Q: The target is zinc finger BED domain-containing protein 4-like, from Hydra vulgaris.

Target sequence: MLESWEINAPRRHILFKDSAANMSLGSKLIQISSVHCAIHLLQLVIKDAVLSQILVIDLLAKARQIVGHFNHSSKACTEFKLLQQQQNENTPLLLVQDVPTRWDSAYLMLERLQKLKRAVQMYLADHNELPTFASNDWKLIENLLYVLKPFYELTNAMSSEICSLSTVVPNICTLQRFLSKTDQKDDAVQITKQLIKPLNKRFFSHDNLNITD

Starting binder: DDDEDVLKALLALIALARQLVPHLKERGINVEELDESLDEAEERVKESYRDAYEKIQEAQRKRRS

Structure prediction before any mutation:
């Protein structure tokens, strides 16, 4: 039964073996947009479909509170560097704060937390005023990093000028028209519609149709 | 289930990216590391969220049978 999938989840049933429909969709994505715009679509999906999950929102809020603590206390930074030196770290590092609207900065914040995991855990054990990362939180950090790392590296390699939002909006409109005309029983089509659904609200409300750079 | 929601989002992102890999290669972009990383990431995510993944797979089997 697909009740819990269709009712309790924002996304439709995932079919990972429908290669013929998936290949057709991939061709359409490139056809309606440049390679840079297709990569930009992936970045928007990361931000609006992946980082919008409640567990990820809660994780990032914890991370920001912990990292922010160090931003406001030189004593905390000194203590944190000492913990790293006790673990034979020759060059102690500071944690890195994210910019909340940019997924790549959230990736870097989590990457640094994971790199310094043992020191972070030791510090938090002695500082009950801060939230702590449970084992499920560290599991989520690790999986986010594994999935997002190749996208982070890809976007860095393409550090040349990236297409503007004024280009992305028409391409999303074209993609939506294609998806509405394609076999609605195709799971890849339904998955893609769900992934871009948050973008619809962001870009296609009456108040947000103005195209600006 | 919150774990299922995260898993579905991550697997969907991986699936969408795989649709683009052959076309990025055709345009001369080096995506060999991306392609290899997608396979590794999918395996890792499925194992990390094994219980959620098995629930999704069981539901798919019941729907298809």
């Amino acid at each position: 039964m697909l009740e819990s999938w269709e009712i309790n989840a924002p996304r439709r049933h995932i079919l990972f073996k429908d290669s013929a429909a998936n290949m057709s969709l991939g061709s359409k994505l490139i056809q309606i947009s440049s390679v840079h715009c297709a990569i930009h679509l992936l970045q928007l999906v990361i931000k609006d479909a992946v980082l919008s999950q409640i567990l990820v929102i809660d994780l990032l809020a914890k991370a920001r509170q912990i990292v922010g603590h160090f931003n406001h206390s030189s004593k905390a930074c000194t203590e944190f560097k000492l913990l790293q030196q006790q673990q034979n770290e020759n060059t102690p590092l500071l944690l890195v704060q994210d910019v909340p609207t940019r997924w790549d900065s959230a990736y870097l914040m989590l990457e640094r937390l994971q790199k310094l995991k043992r020191a972070v855990q030791m510090y938090l054990a002695d500082h009950n005023e801060l939230p702590t990362f449970a084992s499920n939180d560290w599991k989520l950090i690790e999986n986010l990093l594994y999935v997002l790392k190749p996208f982070y590296e890809l976007t860095n390699a393409m550090s040349s000028e990236i297409c503007s939002l004024s280009t992305v909006v028409p391409n999303i409109c074209t993609l939506q028209r294609f998806l509405s005309k394609t076999d609605q029983k195709d799971d890849a089509v339904q998955i893609t519609k769900q992934l871009i659904k948050p973008l619809n609200k962001r870009f296609f409300s009456h108040d947000n149709l103005n195209i600006t750079d | 289930d919150d774990d299922e929601d995260v898993l579905k989002a991550l697997l969907a992102l991986i699936a969408l990216a795989r649709q683009l890999v052959p076309h990025l290669k055709e345009r001369g972009i080096n995506v060999e590391e991306l392609d290899e990383s997608l396979d590794e990431a999918e395996e890792r995510v499925k194992e990390s969220y094994r219980d959620a993944y098995e629930k999704i797979q069981e539901a798919q089997r019941k729907r298809r049978s």

A: All structures and outcomes here come from computational prediction, so real binding may differ.

Q: The first step is A9Q/L13V in the binder's first helix, where A9 rests against the target's V50 and Q53, and L13 against its I46 and F151. What happens?

A: The pair is predicted to impair binding severely, leaving no reliable placement for the binder. Glutamine may crowd a tight spot, or valine may fall short of the hydrophobic surface; either could be responsible.

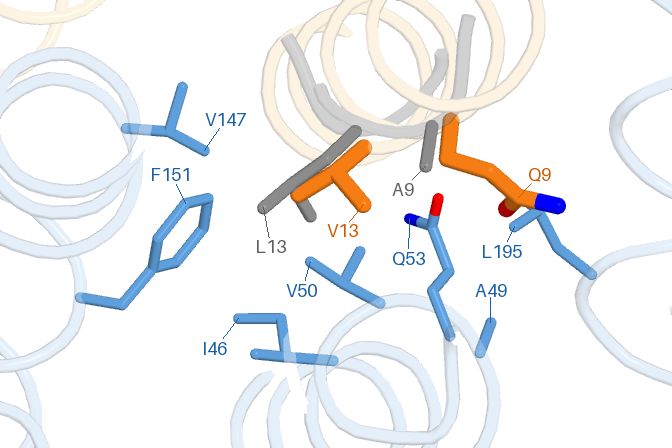
A9Q/L13V near the target's I46, V50, Q53 and F151, with old side chains gray, new ones orange and target residues blue. Only one of the repeated predictions is pictured each time, with dashes for its possible hydrogen bonds; a bond that most other predictions lack is treated as absent in the text.

Q: What about S37G/R64N? S37, in the second helix, touches the target's P150, and R64, in the third, forms a salt bridge with its D187.

A: This is expected to help, and it becomes the baseline. The binder shifts, G37 only grazes P150, and N64 has no lasting partner. The salt bridge seems dispensable, but these contacts don't explain the gain.

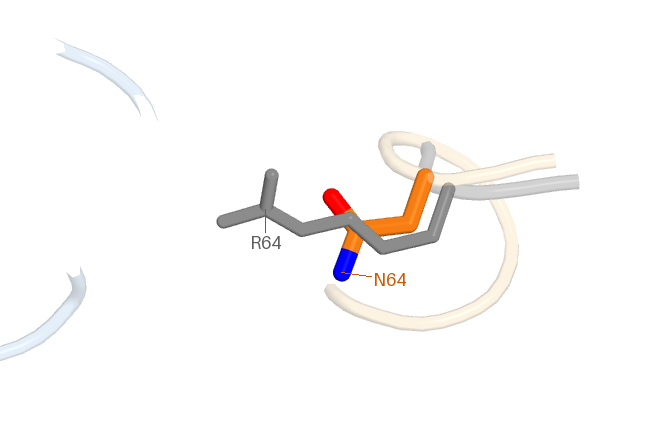
R64N, with the old binder overlaid on the new pose and no target residue near enough to draw.

Q: L34, in the second helix, also lies against the target's P150. How does L34P fare?

A: It is a large predicted loss. P34 touches the target's P150, E153 and L154, but the binder moves, and its L24 and R27 leave the target's V35. Proline lacks a backbone NH and probably distorts the helix.

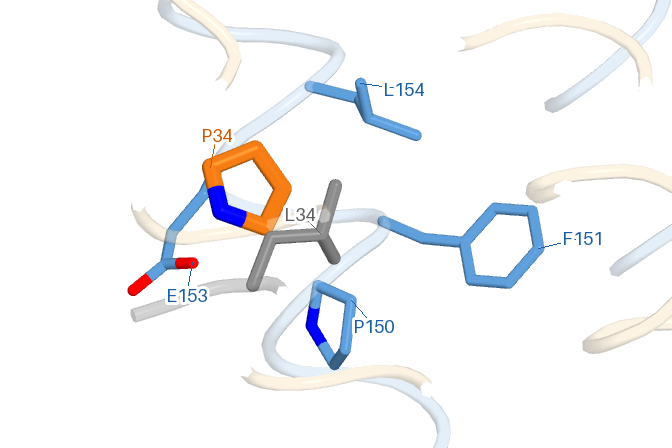
L34P beside the target's P150, F151, E153 and L154.

Q: And D3E/L10A in the first helix? D3 brushes the target's L55, while L10 sits against its V147.

A: These mutations are predicted to be very damaging, and no dependable pose emerges. Losing leucine's hydrophobic bulk is the likelier cause, since D3E keeps its charge, though neither appears alone.

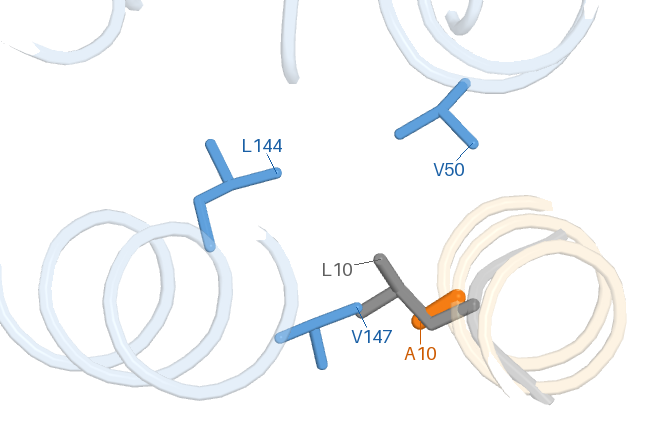
L10A overlaid on the earlier pose, near the target's V50, L144 and V147.

Q: A9G/A17G removes methyl groups from the first helix that meet the target's V50 and Q53, and its F151, respectively. Does that matter?

A: It is expected to hurt. Both glycines make only faint contact, and in the shifted pose the binder's L16 loses the target's L42 and L195. Glycine probably weakens both the packing and the helix.

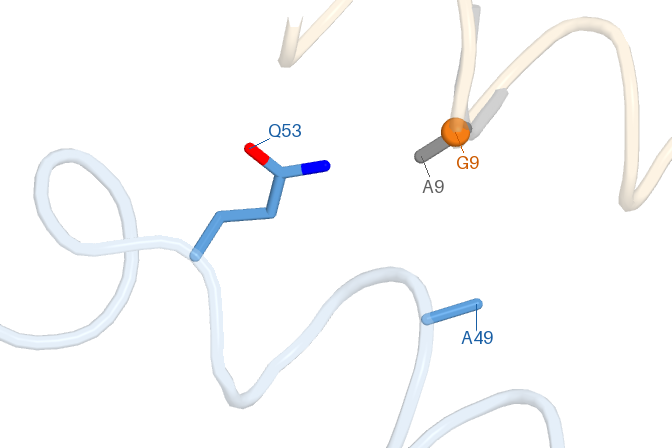
A9G near the target's A49 and Q53, with the old binder overlaid on the new pose.

Q: I29, in the loop after the first helix, contacts the target's V35 and M158. What does I29M do?

A: It is predicted to be harmless, but no better, so the baseline stays. The pose shifts, and M29 keeps M158 while giving up V35. Another hydrophobic side chain apparently serves about as well.

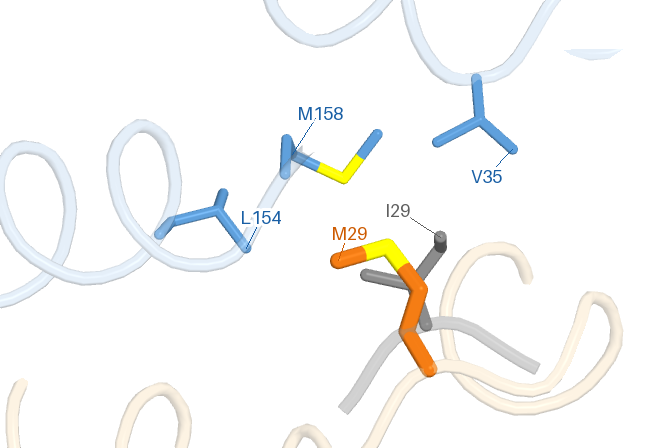
I29M near the target's V35, L154 and M158.

Q: And Q19H, where the first helix skims the target's L25 and G26?

A: Predicted binding is essentially unchanged, and the mutation is not kept. After a shift, H19 skims the target's G26 and S27, suggesting a position that contributes little.

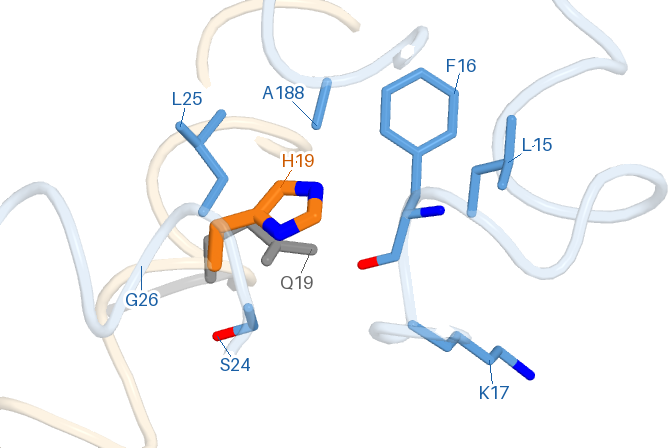
Q19H near the target's L25 and G26.

Q: Next is A15S/E33A. A15, in the first helix, has no stable partner, and E33, in the second, lies near the target's like-charged E153.

A: The combination is predicted to be harmful. S15 lightly touches the target's A188, and A33 its P150 and E153. Removing a likely repulsion ought to be favorable, so the contacts leave this unexplained.

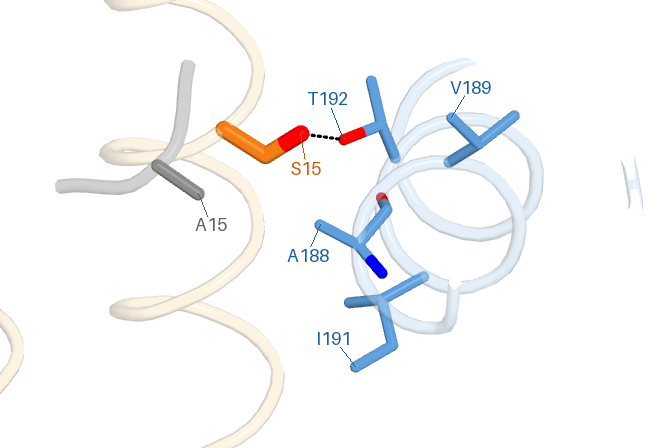
A15S near the target's A188, V189, I191 and T192.

Q: How about L34M/L38N in the second helix? L34 meets the target's P150, and L38 its F151.

A: That is a predicted loss. The binder repositions, with M34 still on P150 but N38 off F151. Polar asparagine is probably a poor partner for an aromatic ring, although methionine may share the blame.

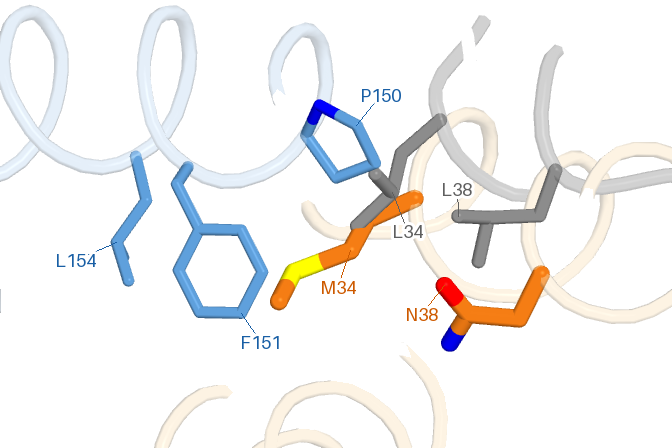
L34M/L38N beside the target's P150, F151 and L154.

Q: What if A9, against the target's V50 and Q53, changes alone, as A9F?

A: This is expected to hurt badly. F9 reaches the target's Q53 and V56, but the binder is displaced and its L13 loses the target's I46. The site seems too tight for a ring, which also fits the earlier result with glutamine.

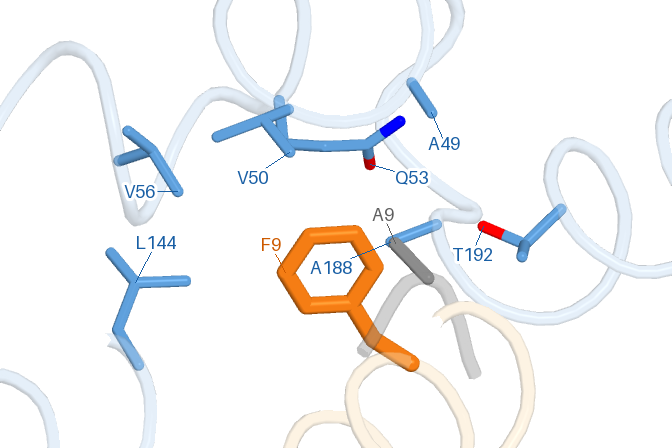
A9F among the target's A49, V50, Q53 and V56.

Q: D5, early in the first helix, just brushes the target's Q53. What comes of D5N?

A: It is predicted to improve binding and joins the baseline. N5 brushes Q53 just as lightly, so contacts offer no explanation. Removing a charge from the binder's acidic N-terminus may play a part.

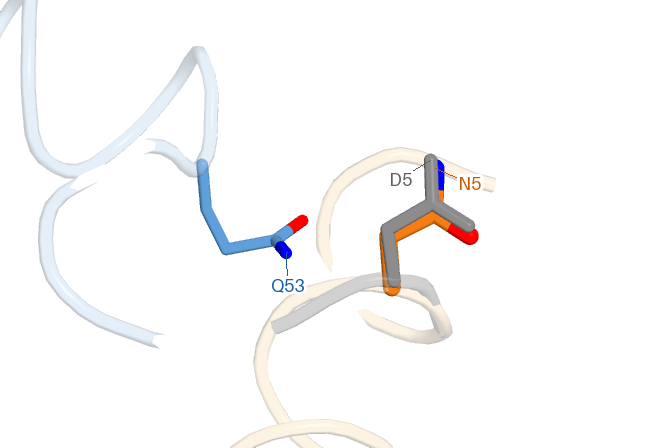
D5N beside the target's Q53.

Q: L20, in the first helix, nestles against the target's L29, I30 and L42. And L20T?

A: The predicted loss is large. T20 hardly reaches L42, and the binder's H23 loses its hydrogen bond to the target's S27 backbone. Threonine is probably too short and polar for this hydrophobic patch.

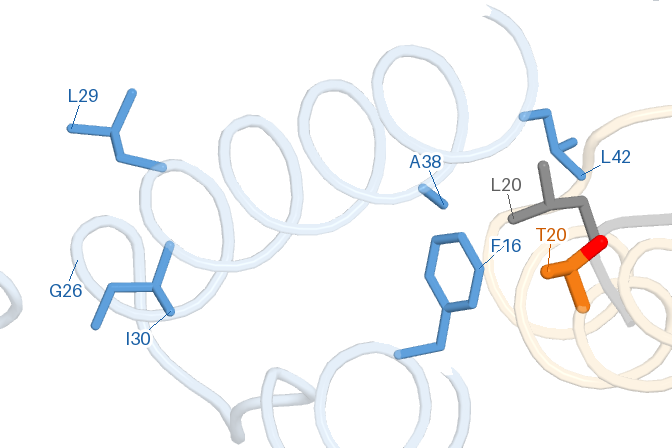
L20T near the target's L29, I30, A38 and L42.

Q: Consider E33R/S48D in the second helix. E33 is near the target's E153, while S48 touches its K139 and hydrogen-bonds to its N143.

A: The pair is predicted to be tolerated, without a gain, so the baseline stands. In a shifted pose, R33 forms a salt bridge with E153 but nears the target's positive K149. D48 keeps the hydrogen bond but approaches its negative E142. Attractions and repulsions may cancel.

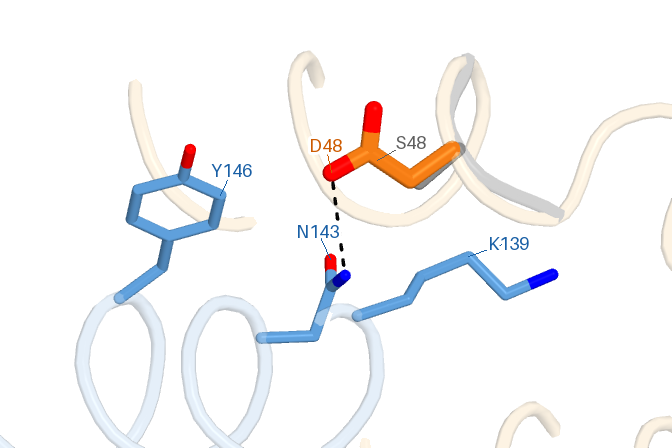
S48D near the target's K139, N143 and Y146, with the old binder overlaid on the new pose.

Q: What does A12L do, where the first helix meets the target's L195?

A: It is predicted to impair binding. L12 contacts the target's T192 instead, and the binder's L20 loses the target's L29 and I30. The extra bulk probably pushes the helix out of place.

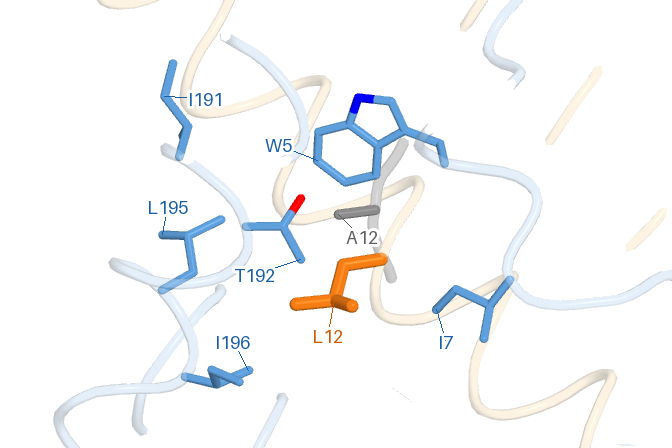
A12L near the target's I191, T192 and L195.

Q: The binder's V45, in the second helix, sits against the target's N143. How does V45H turn out?

A: It is predicted to be highly damaging, with no trustworthy pose. A larger, more polar ring may not fit where compact valine does.

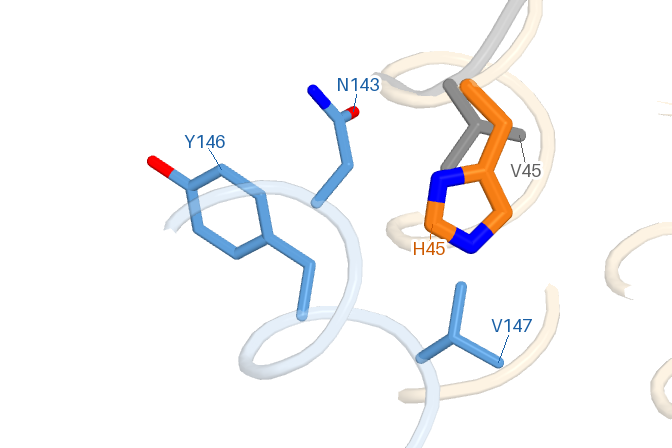
V45H overlaid on the earlier pose, near the target's N143, Y146 and V147.

Q: And R27Q/R44H? R27, in the first helix, contacts the target's I30 and V35, and R44, in the second, its Y146.

A: This is predicted to be advantageous and is carried forward. Q27 keeps V35, while H44 lies against the target's E142, N143 and Y146. The binder resettles, bringing its L10 onto the target's V50 and its L13 onto the target's V45, though its L20 loses L29 and I30 of the target. Shorter side chains may allow a better fit, but neither mutation can be credited alone.

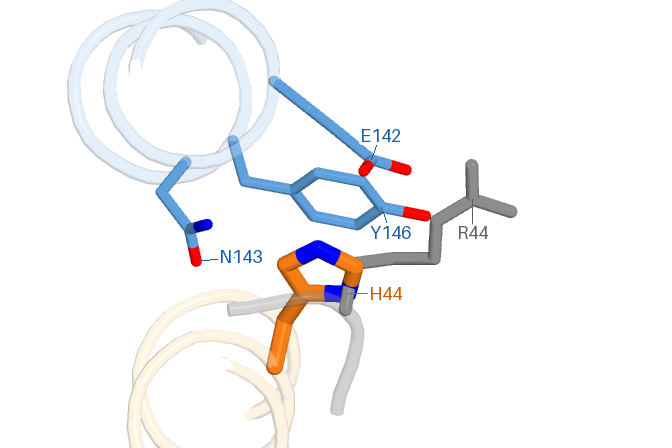
R44H beside the target's E142, N143 and Y146.

Q: What about L34F, at the second-helix leucine touching the target's P150?

A: It is a predicted gain and becomes the baseline. F34 spans the target's P150, F151 and L154, although the binder's H44 loses the target's N143. The ring probably covers more of this hydrophobic patch while preserving the helix, as proline would not.

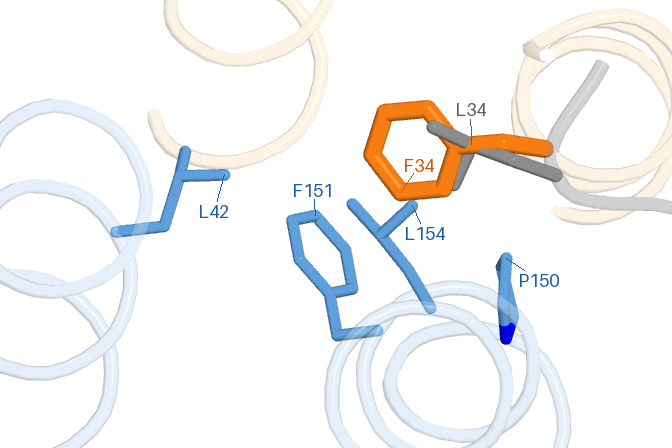
L34F near the target's L42, P150, F151 and L154.

Q: Which design is best overall?

A: The one carrying D5N/R27Q/L34F/S37G/R44H/R64N. It is predicted to bind far better than the start, with a confidently modelled interface.

Final binder: DDDENVLKALLALIALARQLVPHLKEQGINVEEFDEGLDEAEEHVKESYRDAYEKIQEAQRKRNS

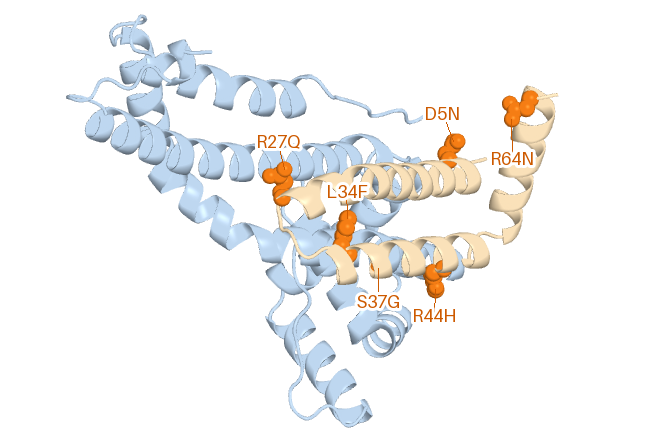
The final complex, with the target pale blue, the binder pale orange and mutated side chains as orange spheres.

Q: What does this target want from a binder?

A: The predictions favor two helices presenting hydrophobic side chains to the target's L42, V45, I46, V50, V147, P150, F151 and L154. On the binder, that means leucine at 20, phenylalanine at 34, and probably leucine at 10, 13 and 38, which change only in pairs. Alanine suits the tight positions 9 and 12, and compact valine suits 45. Position 29 accepts isoleucine or methionine against the target's M158.

At the edges, the favored design has neutral asparagine at 5, glutamine at 27, histidine at 44 against the target's Y146, and serine at 48 hydrogen-bonding to its N143. Salt bridges show no clear benefit. The predictions argue against bulk at 9, 12 or 45, proline at 34, glycines at 9 and 17 together, and short or polar replacements for the interface leucines.